# Reading the interface of a minibinder against a Helicobacter heptosyltransferase

We begin with a 90-residue minibinder that lays a helix and a strand against lipopolysaccharide heptosyltransferase I from Helicobacter. Every structure and binding effect we discuss is computed, and none is measured.

The target sequence is: MINPFNVNNAYSLPQHAWLELIAQVCKTHQVLVITYPAVHREFMQALRDYKRCRELDSRNLIIFANNKLPHLIALMTRASLCISPSTGTTHLALNLGVPSIGLYAQYDKPRWGHKDLHYITLEAPRDQLTKAQCQKTIQATTALLEQCLGETKTL

The starting binder is: MIKFYYNFGDHIVEVTIKIIKKDDDDEFELEVKYKMNSDDEEEKEEFKAELLADIIFIIMELARKKNKTYDVQIEETDDEDEFYIKVTVV

The binder's first helix covers a hydrophobic patch formed by the target's L32, I62, F64 and L75, with salt bridges to the target's R78 alongside. The binder's fourth strand pairs with the target's strand through backbone hydrogen bonds at I63. A script chooses the swaps, and each candidate is built from, and compared with, the best design so far.

## I to M at position 56, A to D at position 63

In the binder's helix, I56 rests against the target's F64 and L75, and A63 against its I62.

This candidate is far less likely to bind, by the model, and we keep the starting design. It has no reliable pose to inspect. Aspartate may put a charge against a greasy surface, and methionine may fit less snugly, but we cannot separate the two.

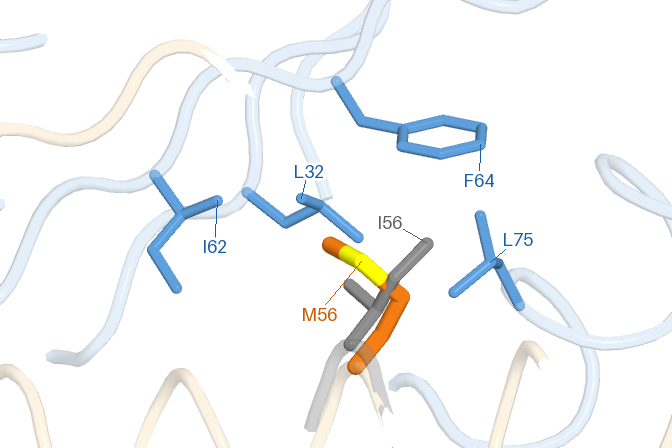
I to M at position 56 beside the target's L32, I62, F64 and L75, with the old side chain gray, the new one orange and target residues blue. Here and below, any dashes link polar atoms that lie close in one sampled model; the discussion ignores those that don't recur across predictions.

## A to K at position 49, E to Q at position 61

The binder's A49 lies against the target's P70 and H71, while its E61 hydrogen-bonds to the target's Q30.

The result is a large predicted loss, with no dependable placement. Glutamine can still form hydrogen bonds, so my suspicion falls on the long lysine in a space fitted to alanine.

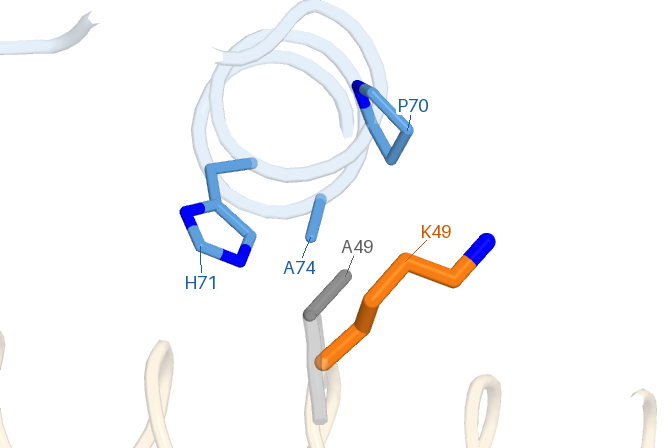
A to K at position 49, near the target's P70, H71 and A74.

## A to I at position 49, N to D at position 67

Again we replace the alanine facing the target's P70 and H71, now along with the binder's N67, a loop residue touching the target's R59.

The pair is predicted to bind far worse, and the model cannot settle on a complex. Aspartate beside arginine looks reasonable, which suggests, without proving, that bulk at position 49 is the trouble.

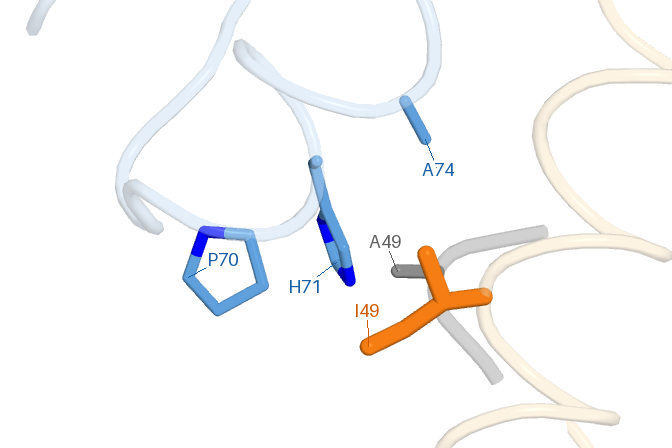
A to I at position 49, with the target's P70, H71 and A74.

## Q to E at position 73, I to M at position 74

On the binder's fourth strand, Q73 hydrogen-bonds to the target's H40, and I74 contacts its F64.

The predicted effect is about neutral, so the starting design stays. E73 only grazes H40, while M74 keeps F64 and also reaches the target's H71. The binder's V72 loses the target's I62, and its K48 is no longer near the like charge of the target's K68. These changes may roughly cancel.

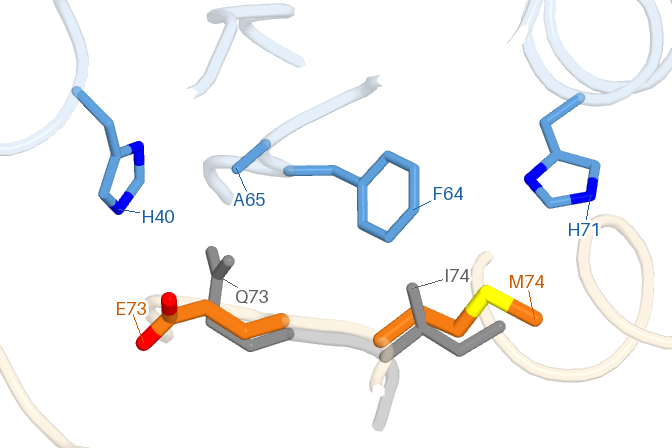
I to M at position 74 and Q to E at position 73, among the target's H40, F64, A65 and H71.

## D to Q at position 54, A to W at position 63

The binder's D54 forms a salt bridge with the target's R78, and its A63 sits by the target's I62.

These swaps are predicted to destabilize the complex severely, leaving no trustworthy pose. Glutamine gives up the charge a salt bridge needs, and tryptophan may be too large for its spot. Either could be responsible.

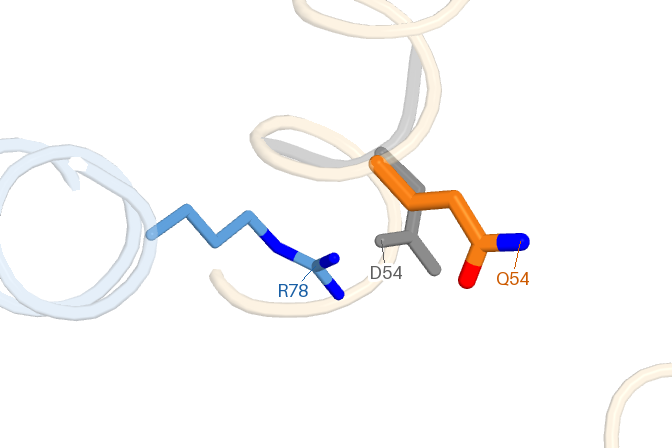
D to Q at position 54, beside the target's R78.

## D to E at position 71, V to P at position 72

The binder's D71 hydrogen-bonds to the target's H40 and touches M44. Its neighbor V72 contacts the target's I62 and F64 and pairs with the backbone of I63.

By the model, binding becomes much less likely, and no clear arrangement emerges. Proline has no backbone NH to donate and suits strands poorly, so it plausibly disrupts the pairing, though the longer acid may contribute.

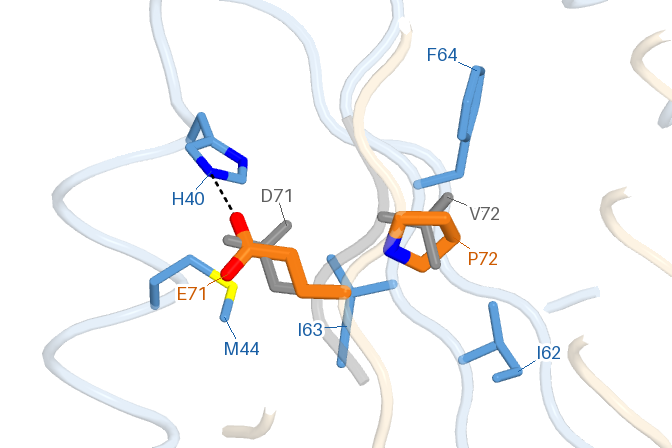
V to P at position 72 and D to E at position 71, with the target's H40, M44, I62, I63 and F64.

## I to V at position 56, V to P at position 72, I to P at position 74

All three binder residues touch the target's F64. I56 also meets the target's L75, and V72 meets its I62 and the backbone of I63.

We get a large predicted loss and no credible pose. The prolines probably distort the pairing strand, while valine may leave a gap under the helix.

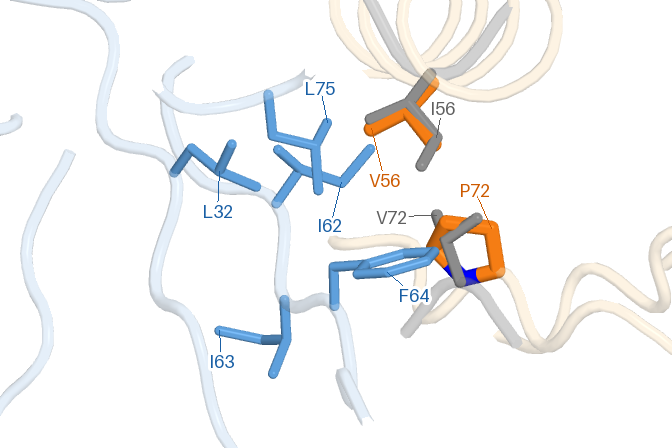
I to V at position 56 and V to P at position 72, near the target's L32, I62, I63, F64 and L75.

## A to L at position 63, V to R at position 90

The binder's A63 touches the target's I62. Its last residue, V90, nestles against the target's M44 and L47, with a backbone hydrogen bond to K51.

The predicted effect is strongly negative, and the binder's placement is uncertain. Leucine may crowd position 63, and arginine brings a positive charge to a hydrophobic spot near the target's lysine.

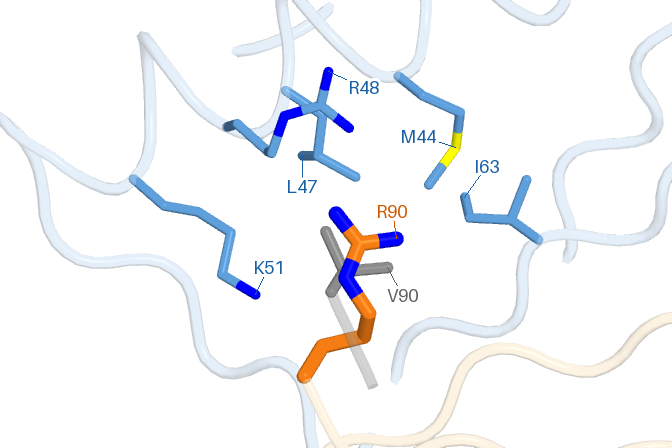
V to R at position 90, among the target's M44, L47, R48, K51 and I63.

## E to K at position 50, V to F at position 90

The binder's E50 holds the target's R78 by a salt bridge and a backbone hydrogen bond. V90, as before, lies against the target's M44 and L47.

This candidate is predicted to bind much worse and finds no convincing pose. Lysine would turn attraction to R78 into repulsion, and phenylalanine may overfill the place valine occupies.

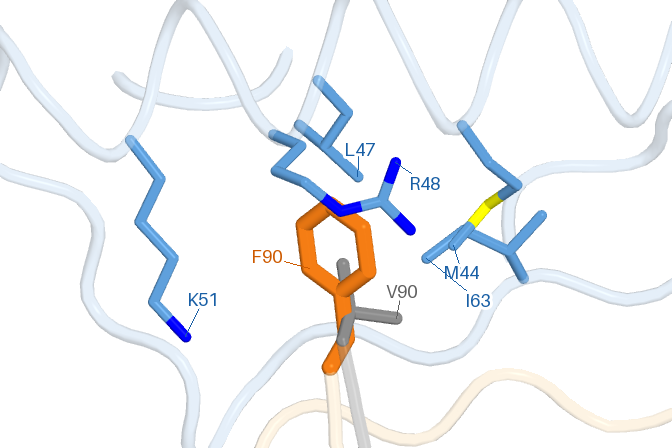
V to F at position 90, with the target's M44, L47, R48, K51 and I63.

## M to S at position 60, E to S at position 61, R to F at position 64

The binder's M60 covers the target's Q30, L32 and I62, E61 hydrogen-bonds to Q30, and R64 makes a backbone hydrogen bond with the target's R59.

The outcome is a predicted loss, so we still keep the starting design. S60 makes a backbone hydrogen bond with Q30, S61 hardly reaches that residue, and F64 of the binder leans on the target's N60. Elsewhere, the binder's E45 gains a salt bridge to the target's K68, and V72 a backbone bond to its A65, while D71 loses its bond to the target's H40. Giving up methionine's hydrophobic cover is a likely cost.

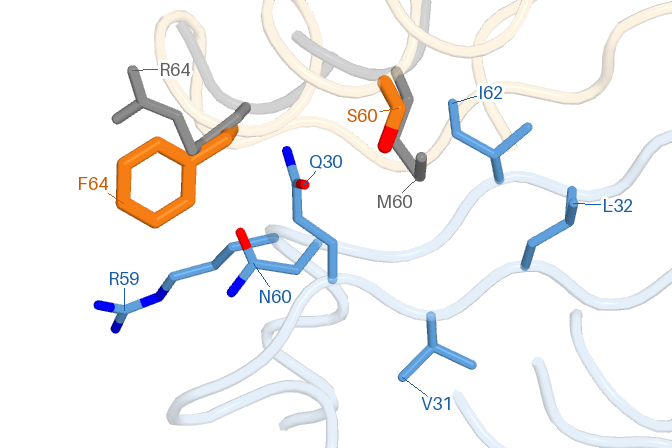
M to S at position 60 and R to F at position 64, by the target's Q30, V31, L32, R59, N60 and I62.

## A to E at position 53, I to V at position 56, F to Q at position 57

These binder residues all touch the target's L75. A53 also meets the target's A74 and R78, I56 its F64, and F57 its L32 and R78.

The swaps are predicted to destabilize the complex greatly, and no reliable pose remains. Together they make the center of the helix face more polar, which probably suits the hydrophobic patch poorly.

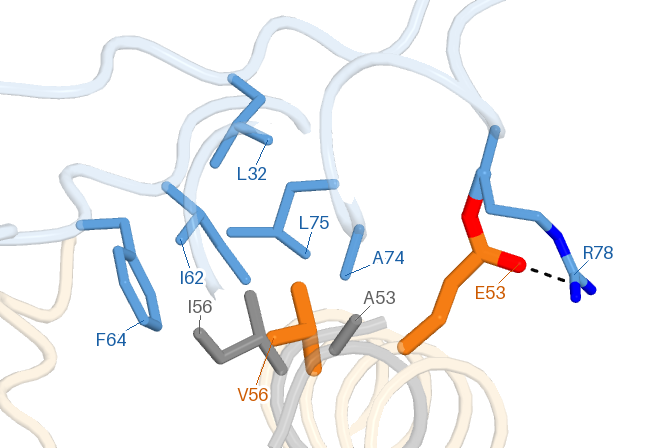
A to E at position 53 and I to V at position 56, facing the target's L32, I62, F64, A74, L75 and R78.

## S to T at position 38, I to L at position 74

The binder's S38 sits in a loop with no lasting target contact, and its I74 touches the target's F64.

Here we have a predicted gain, and this becomes the best design so far. T38 stays clear of the target, and L74 keeps F64. The binder's E45 gains a salt bridge to the target's K68, while A63 loosens its contact with the target's I62. Leucine's shape may fit the aromatic ring better, but the contacts do not settle which swap helps.

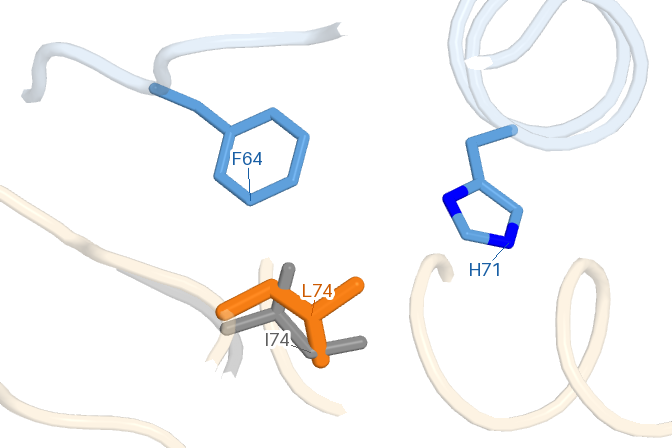
I to L at position 74, beside the target's F64 and H71.

## N to P at position 7, A to S at position 49, A to S at position 63

The binder's N7, in its first strand, has no regular target partner. A49 lies against the target's P70 and H71, and A63 now only brushes its R59 and I62.

This candidate is more likely to bind, by the model, and we carry all three swaps forward. P7 remains off the interface, S49 keeps alanine's contacts, and S63 hydrogen-bonds to the backbone of the target's R59 and L61. The binder's E45 loses its salt bridge. Serine may be small enough for both sites while adding a useful hydroxyl at 63, though no swap is tested alone.

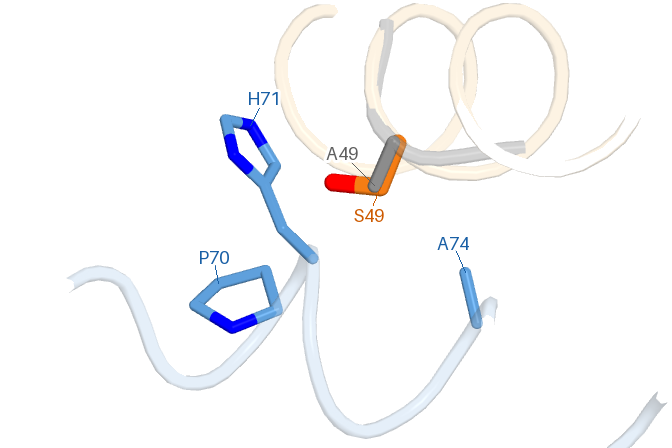
A to S at position 49, near the target's P70, H71 and A74.

## I to V at position 19, T to V at position 88, V to A at position 89

These residues lie in the binder's second and fifth strands, and none holds a steady target contact.

Predicted binding is essentially unchanged, and the swaps are not kept. The new side chains also stay off the target, which probably explains it.

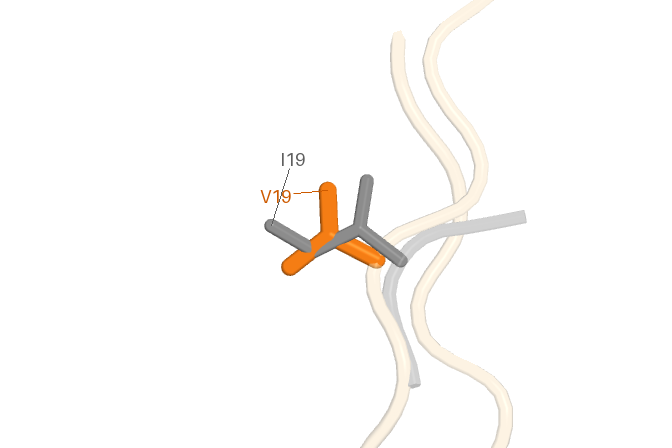
I to V at position 19, with no target residue close enough to draw.

## K to S at position 22, T to V at position 88

The binder's K22, in its second strand, and T88, in its fifth, have no consistent partner on the target.

The model predicts neither gain nor loss, so the best design so far stands. Neither replacement engages the target, and the interface seems indifferent to them.

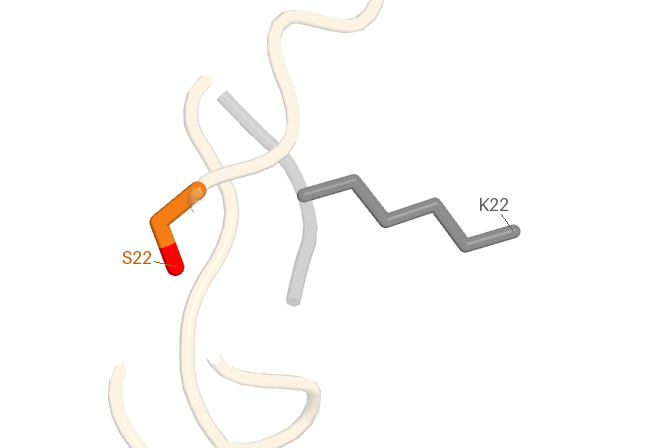
K to S at position 22, with no target residue near enough to show.

## Y to I at position 6, D to N at position 71, V to R at position 72

The binder's Y6 just reaches the target's R78. D71 contacts the target's H40 and M44, and V72 sits against its I62 and F64 while pairing with I63.

The predicted effect is sharply negative, with no dependable pose. Arginine can keep backbone bonds, unlike proline, but its long, charged side chain probably fits this hydrophobic site badly. The other swaps may add to the loss.

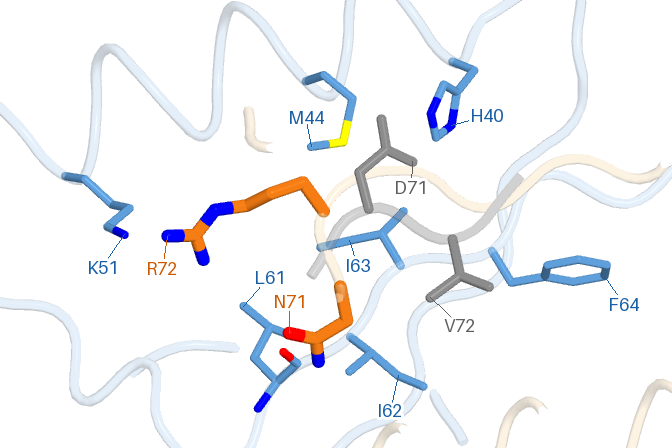
V to R at position 72 and D to N at position 71, laid onto the earlier design's pose, with the target's H40, M44, K51, L61, I62, I63 and F64.

## S to T at position 49, A to E at position 53, T to Y at position 69

The binder's S49 faces the target's P70 and H71, and A53 its A74, L75 and R78. In a binder loop, T69 hydrogen-bonds to the backbone of the target's S58 and touches L61.

This combination is predicted to bind far worse, cannot be placed reliably, and is dropped. Every swap enlarges a side chain, so crowding is plausible. Glutamate at 53 has now appeared in two large predicted losses, despite the target's nearby R78.

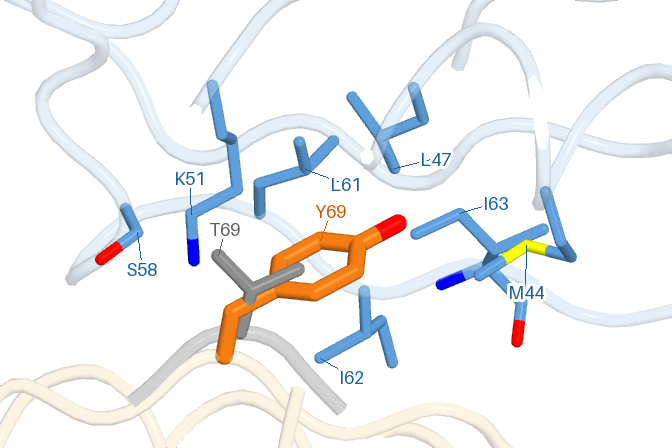
T to Y at position 69, laid onto the earlier design's pose, with the target's M44, L47, K51, S58, L61, I62 and I63.

## The final design

The best design overall carries N to P at position 7, S to T at position 38, A to S at positions 49 and 63, and I to L at position 74. It is predicted to bind better than the start, and its modelled interface is confident.

Its sequence is: MIKFYYPFGDHIVEVTIKIIKKDDDDEFELEVKYKMNTDDEEEKEEFKSELLADIIFIIMELSRKKNKTYDVQLEETDDEDEFYIKVTVV

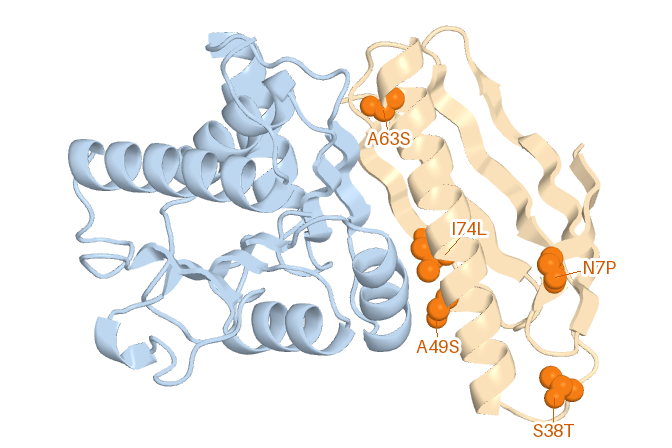
The whole final complex, with the target pale blue, the binder pale orange and the side chains that differ from the start as orange spheres.

## What this target wants

Because the swaps come in groups, these preferences are inferences. The predictions favor a hydrophobic helix face, with the binder's I56, F57 and M60 covering the target's L32, I62, F64 and L75. They favor small residues around it: alanine at binder position 53, and alanine or serine at 49 and 63, where serine can reach the target's backbone. Acids at binder positions 50 and 54 complement the target's R78.

Along the pairing edge, the predictions favor the binder's T69, D71 and V72, with leucine at 74 against the target's F64 and a compact valine at 90 against its M44 and L47. They argue against proline in the pairing strand, bulk at the small positions, charge on the hydrophobic patch, and a positive residue facing the target's R78.